Engineer: The target is an MPN domain-containing protein from Leptospirillum, and the binder is an antibody Fv.

Target sequence: MANESPQPIFFSMALYQSIVAHARSVHPEECCGLIASDQKGTPVRVIPMTNTLHSPVRYQMDPKEQFSVGKSLRLDGLSLWGIYHSHSISEAYPSVVDVNLAYYPDLFYLITSPVTTPPSLRMFQIKDGKITEVPLIVKEDD

Starting design: VH: QVQLVQSGAEVKKPGASVKVSCKAFGYTFTDHRMHWVRQAPGQGLEWVGWIESEEGNTRYAQKFQGRVTMTRDTSISTAYMELSRLRSDDTAVYYCARDPDYFRIRLDSWGQGTMVTVSS VL: DIQMTQSPSSVSASVGDRVTIACQASQYIIQKLNWYQQRPGKAPQLLIYAANSLQSGVPSRFSGSGSGTDFTLTINSLQPEDFATYYCQQNLQVRTTFGGGTKLEIK

Structure prediction before any mutation:
Amino acid sequence: MANESPQPIFFSMALYQSIVAHARSVHPEECCGLIASDQKGTPVRVIPMTNTLHSPVRYQMDPKEQFSVGKSLRLDGLSLWGIYHSHSISEAYPSVVDVNLAYYPDLFYLITSPVTTPPSLRMFQIKDGKITEVPLIVKEDD
Amino acid sequence: QVQLVQSGAEVKKPGASVKVSCKAFGYTFTDHRMHWVRQAPGQGLEWVGWIESEEGNTRYAQKFQGRVTMTRDTSISTAYMELSRLRSDDTAVYYCARDPDYFRIRLDSWGQGTMVTVSS
Amino acid sequence: DIQMTQSPSSVSASVGDRVTIACQASQYIIQKLNWYQQRPGKAPQLLIYAANSLQSGVPSRFSGSGSGTDFTLTINSLQPEDFATYYCQQNLQVRTTFGGGTKLEIK
């Protein structure tokens, strides 16, 4: 088992606020979406997606939106970096269902939760059923 | 069972063009991208570009921009790579390779390779 | 473009040995790194994607590790069929690039 913690990842306040705003706009349903990076691997864009389940306890991204975004990002020279969703009443930590549905081991999985004030945003790598939390530091844009 | 079958070896003179084909079996051709990768004799792998099979969108390595054209014919599940203004340093084995993922590059199935020899 | 540097360029080892091959990216690539095996006279075959995820059908003696810029491929208990050249590939950028290769020779 790996003992080493991953290096912290820095997130802009604007990206954090976009995720939280999306979660609020559909509360108490779970929101979901994608995060793209630039050519240096820096996260630069939040892409809200439709949760087709319309559920407070599960999410499933619209398959047509997923394909369209994936093609568009590659054409724009961007790379898919992460996937996010919200929990409506539980902490920002992956559930058993989240782990079982984590099909993309090279993406960061982000979860926002309103249980704390301000809303938490936590980030994980999920590979072969194993959860590793990656420290996420939100910075003000100067 | 995914299989990629390429056209046969080619011998060309400098300044000519070559068009290599890659026929796909065992999957829905339009759901995935096709990459082209070359390998000069005794050398490593060099990415040439990719084509998205459904809509025909392409991306090329900078060094080939303006000399390579990638196309496909979805009715026969076949991808093509045409390289023009051939030079002796274009002598290589040219591979097609399937990329089944939209969110990453993962070349999970490769053709047998097509030797292109450029000599005067 | 991102340069991928592999080391060593060649290595000799005996059946049963543990072998480690290194790959370094010229910039941060997260974990967007693949490993390929190419046996003599054959097309390459994917071994590992996402730095440490094993492709279906690949023996468990192969493993990958690393993130950021420094990555390794490890082969535990080397077998005769592992005689091949190994290539890393970054896929952070659309214009993906390969390392120069590491030739593994079995004594």

Where does the Fv sit?

Analyst: VH lies mostly against a helical stretch of the target carrying F67, G70, K71, R74 and L75. VL meets the target's Q39 to G41 loop and nearby strands, and both chains reach the loop around target D106. Numbering is sequential along each chain. All structures, and the effects of all substitutions, are computed predictions, not measurements.

Engineer: VL N91, in CDR-L3, has no consistent contact with the target. Tighter or looser binding after N91T?

Analyst: Much tighter, by prediction, so this variant becomes the current lead. T91 forms a backbone hydrogen bond with target R74. Threonine branches close to the main chain and may help hold the loop in a shape that suits this bond.

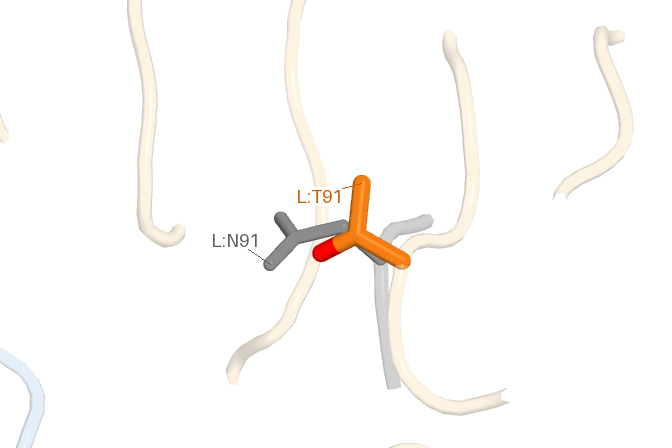
VL N91T, with the old side chain gray and the new one orange; target residues, blue in close-ups, are too distant to appear here. Only one of the repeated predictions is pictured each time, with dashes for its possible hydrogen bonds; only those that persist from model to model count as bonds in the text.

Engineer: VL S53, in CDR-L2, just grazes target P105. Is S53T a gain or a loss for binding?

Analyst: Seemingly neither; the prediction is a wash, and S53 stays. T53 brushes target P105 and K127, while neighbouring VL N52 loses its hydrogen bond to K127. The added methyl group probably finds little to pack against.

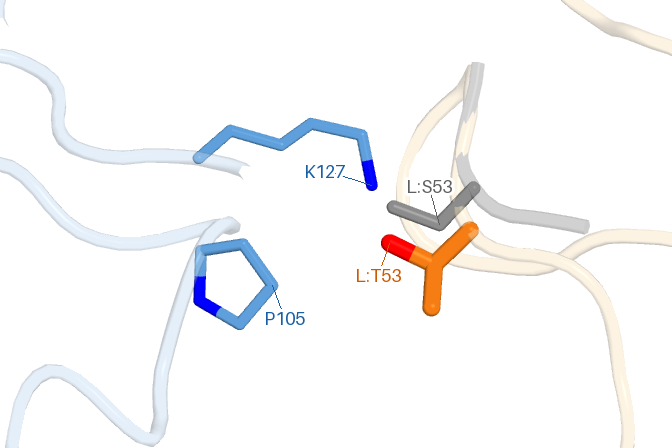
VL S53T, shown with target P105 and K127.

Engineer: VL Q27, in CDR-L1, hydrogen-bonds to the backbone of target Q39. Any binding benefit from Q27Y?

Analyst: None. It's a large predicted liability. The variant cannot be placed on the target with confidence, so its contacts are unknown. A rigid aromatic ring may be unable to reproduce the bond that flexible glutamine makes.

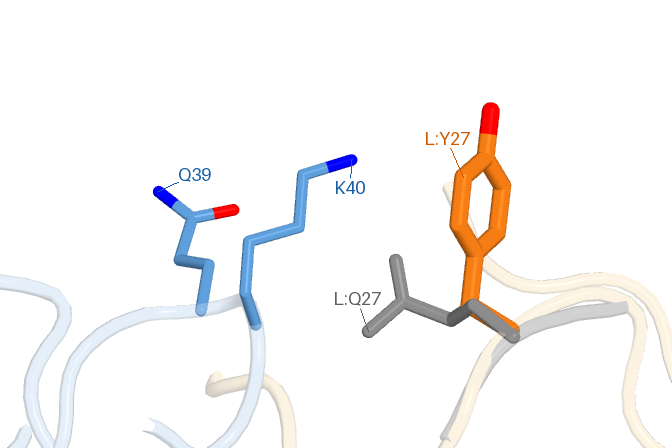
VL Q27Y, laid onto the current lead's pose, with target Q39 and K40.

Engineer: VH Y102, in CDR-H3, rests against target F67 and G70. Is binding better after Y102R, or not?

Analyst: It's predicted to be far worse, and no reliable pose emerges. Glycine leaves a flat spot on a helix, which a ring can cover while also touching the nearby phenylalanine. Arginine presumably loses that fit and brings positive charge toward target K71 and R74.

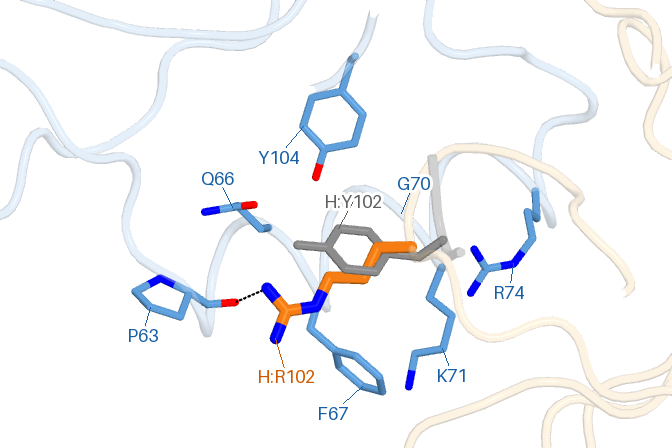
VH Y102R, with target residues including F67, G70, K71 and R74.

Engineer: VL I30, in CDR-L1, sits against target G41 and F108. Does I30G leave the target bound more firmly than the current lead does?

Analyst: No, far less firmly in the prediction, and the binding arrangement is uncertain. Glycine removes the hydrophobic side chain and frees the backbone, so lost packing, a floppier loop or both could be responsible.

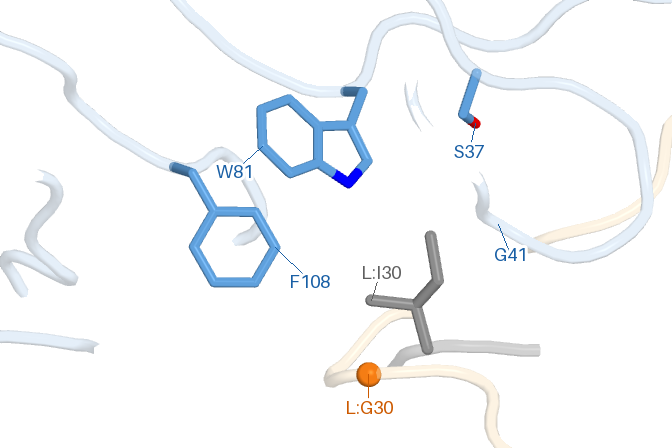
VL I30G, shown with target S37, G41, W81 and F108.

Engineer: In the same loop, VL Y28 makes only glancing contact with target I9, K40 and G41. Tighter or looser after Y28W?

Analyst: Much looser, as modelled. W28 still skims target I9 and K40 but no longer G41, and VL L92 gains a backbone hydrogen bond to target S79. These small shifts don't explain so large a drop.

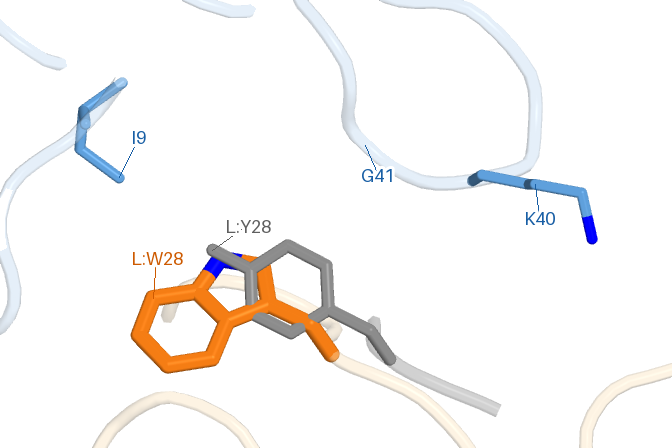
VL Y28W beside target I9, K40 and G41.

Engineer: VL V94, in CDR-L3, packs against target R74 and G77. Would you call V94Q a gain or a loss?

Analyst: A large predicted loss. Q94 keeps the contact with R74 but not G77. VH R59 leaves target L75 and bonds to the backbone of R74 instead, and VH Y102 comes off target G70, although VL L92 gains the bond to target S79. The longer, polar side chain may unsettle how both chains sit on the helix.

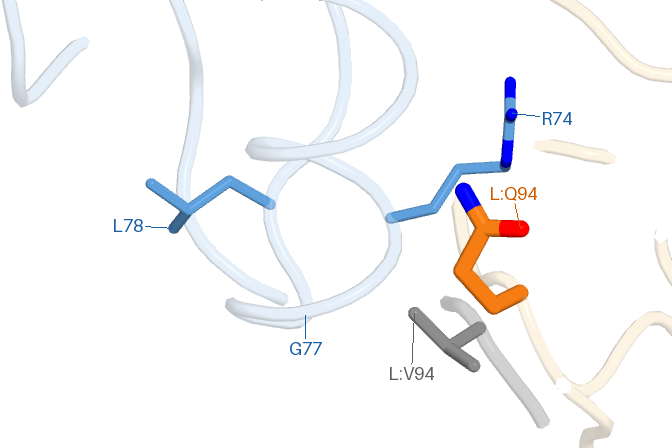
VL V94Q, shown with target R74, G77 and L78.

Engineer: Any benefit from VL V94I, replacing that same valine against target R74 and G77?

Analyst: None. It's a predicted liability, though a smaller one than glutamine. I94 only brushes R74 and loses G77. The bond from VL L92 to target S79 appears again, but VH E52 loses its packing on target K71, and VL N52 its bond to target K127. Both replacements are larger than valine, which suggests limited room here.

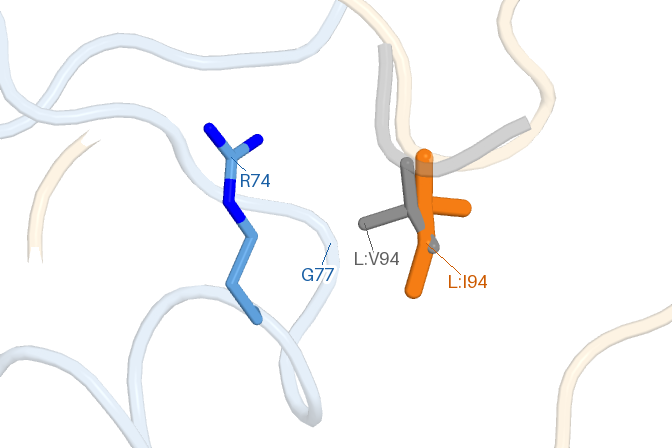
VL V94I beside target R74 and G77.

Engineer: VH E55, in CDR-H2, forms a salt bridge with target K71. Is binding better after E55W?

Analyst: No, the computed result is far worse, with no dependable pose to inspect. Tryptophan cannot supply the negative charge that pairs with the lysine, and its bulk may also disturb the loop.

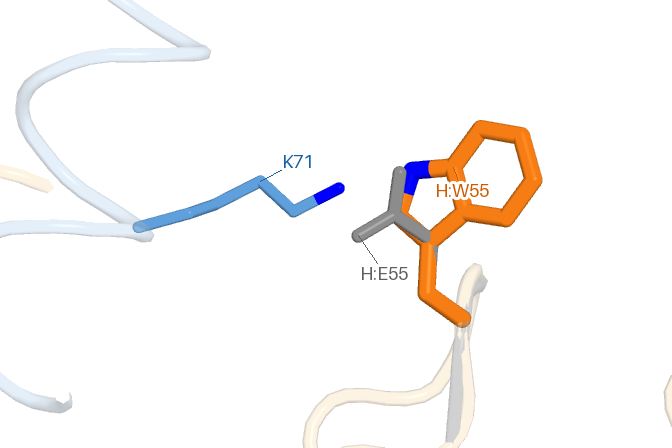
VH E55W, laid onto the current lead's pose, with target K71.

Engineer: Nearby, VH N57 leans on target L75. Does N57L hold the target more firmly?

Analyst: No, it is expected to hold far less firmly. Leucine against leucine sounds reasonable, but the placement is too uncertain to show what happens. Asparagine often supports turns, so CDR-H2 may need it for its shape. The current lead still carries only VL N91T.

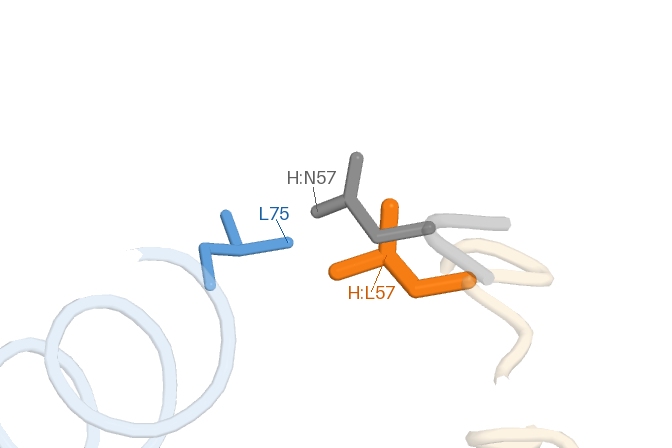
VH N57L beside target L75.

Engineer: VH R33, in CDR-H1, lightly touches target G70 and R74. Tighter or looser after R33I?

Analyst: Much tighter in the prediction, and this becomes the current lead. I33 packs against target R74, as VH Y102 now does too. Some contacts fade: VH R59's packing on target L75, VH I105's on R74, and VL Q31's hydrogen bond to target K127. The likely benefit is that a positive charge beside R74 gives way to a nonpolar surface it can rest on.

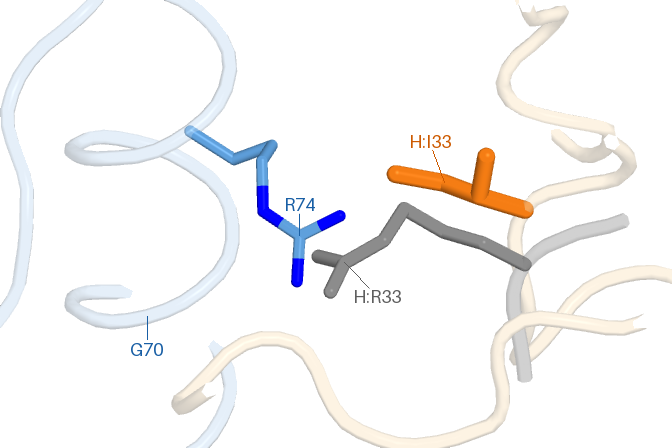
VH R33I, shown with target G70 and R74.

Engineer: In this lead, VL N52 of CDR-L2 lies against target K127. Is N52S a gain or a loss?

Analyst: Seemingly neither. Predicted binding is about the same, so N52 stays. S52 hydrogen-bonds to K127, while VL L92 gains the bond to target S79 and loses its packing on target Q39. Those changes may simply offset one another.

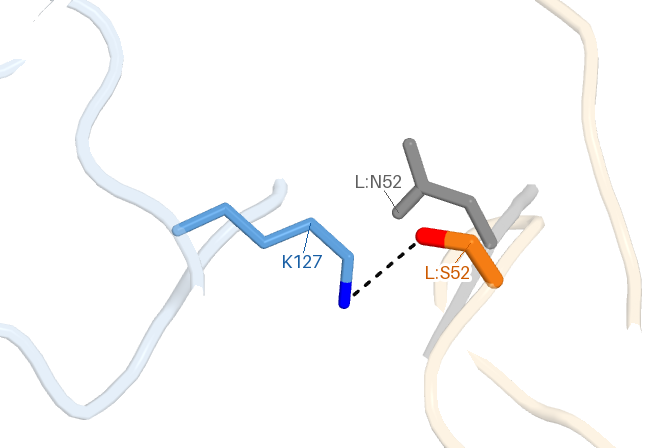
VL N52S beside target K127.

Engineer: VH I105, in CDR-H3, now only just reaches target R74. Any binding benefit from I105P?

Analyst: Yes, a predicted benefit, and the substitution joins the current lead. VH P105 packs against R74. Packing also appears between VH D31 and target F67, VH F103 and target V69, and VL Q31 and target D106. In exchange, VH F103 leaves target Y104, VL I30 leaves target F108, and VH R104 loses a backbone hydrogen bond to target R74. Proline restricts the backbone and may settle CDR-H3 against the helix.

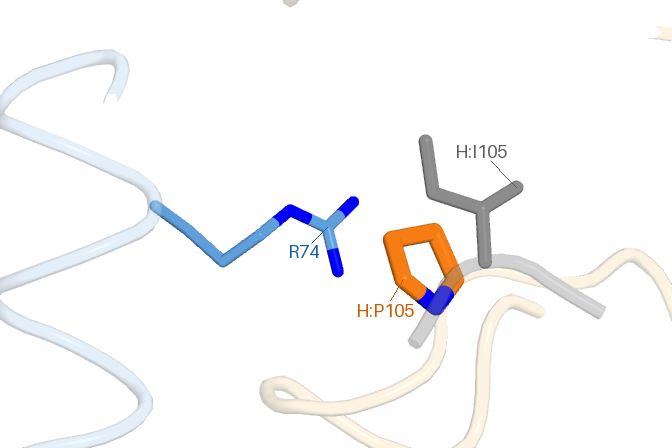
VH I105P beside target R74.

Engineer: VH F103, in that loop, nestles among target L34, Q66, V69, G70 and L80. Is binding better after F103L, or not?

Analyst: Not better; it's essentially unchanged by prediction, and F103 stays. L103 keeps only the contacts with target G70 and L80. Covering that part of the patch with a hydrophobic side chain may be enough.

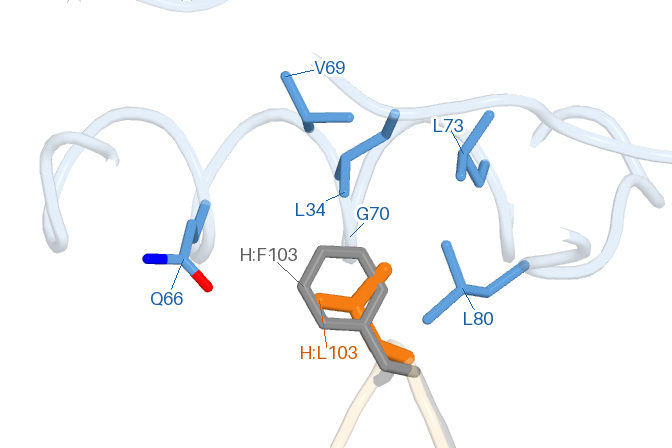
VH F103L among target L34, Q66, V69, G70, L73 and L80.

Engineer: Which design ranks highest overall?

Analyst: The one combining VL N91T, VH R33I and VH I105P. It is predicted to bind far better than the starting design, and its interface is modelled with confidence.

Its sequence: VH: QVQLVQSGAEVKKPGASVKVSCKAFGYTFTDHIMHWVRQAPGQGLEWVGWIESEEGNTRYAQKFQGRVTMTRDTSISTAYMELSRLRSDDTAVYYCARDPDYFRPRLDSWGQGTMVTVSS VL: DIQMTQSPSSVSASVGDRVTIACQASQYIIQKLNWYQQRPGKAPQLLIYAANSLQSGVPSRFSGSGSGTDFTLTINSLQPEDFATYYCQQTLQVRTTFGGGTKLEIK

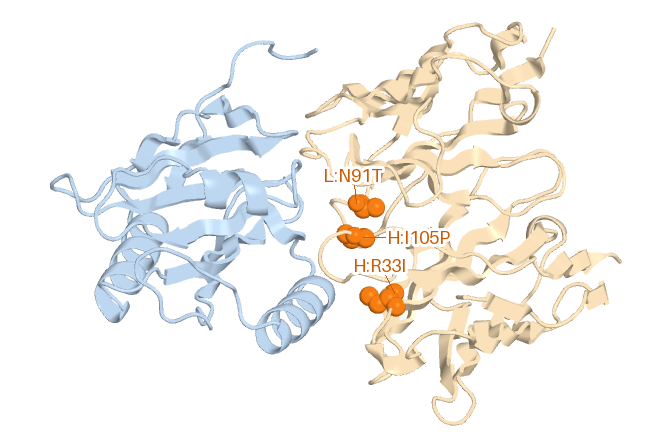
The whole final complex, with the target pale blue, the binder pale orange and the side chains that differ from the start as orange spheres.

Engineer: So what does this target want from a binder?

Analyst: The predictions favor a snug setting for target R74, which every retained substitution contacts when introduced. That means nonpolar isoleucine at VH 33, proline at VH 105 and threonine at VL 91, although the threonine's bond is not evident in the final complex. VH D99 supplies a salt bridge to R74.

Along the same helix, they favor tyrosine at VH 102, a hydrophobic side chain at VH 103 and asparagine at VH 57. Acidic VH E52, E54 and E55 surround target K71, though only E55 is varied here. VH R104 pairs with target D106. Facing the target's Q39 to G41 loop, VL Q27 and Q93 provide hydrogen bonds, while VL Y28, I30 and L92 provide packing. Small polar swaps at VL 52 and 53 make little difference.

The predictions argue against arginine at VH 33 or 102, anything larger than valine among the residues tried at VL 94, and glycine at VL 30. They also disfavor enlarging the ring at VL 28, or trading the polar side chains at VL 27, VH 55 and VH 57 for aromatic or greasy ones.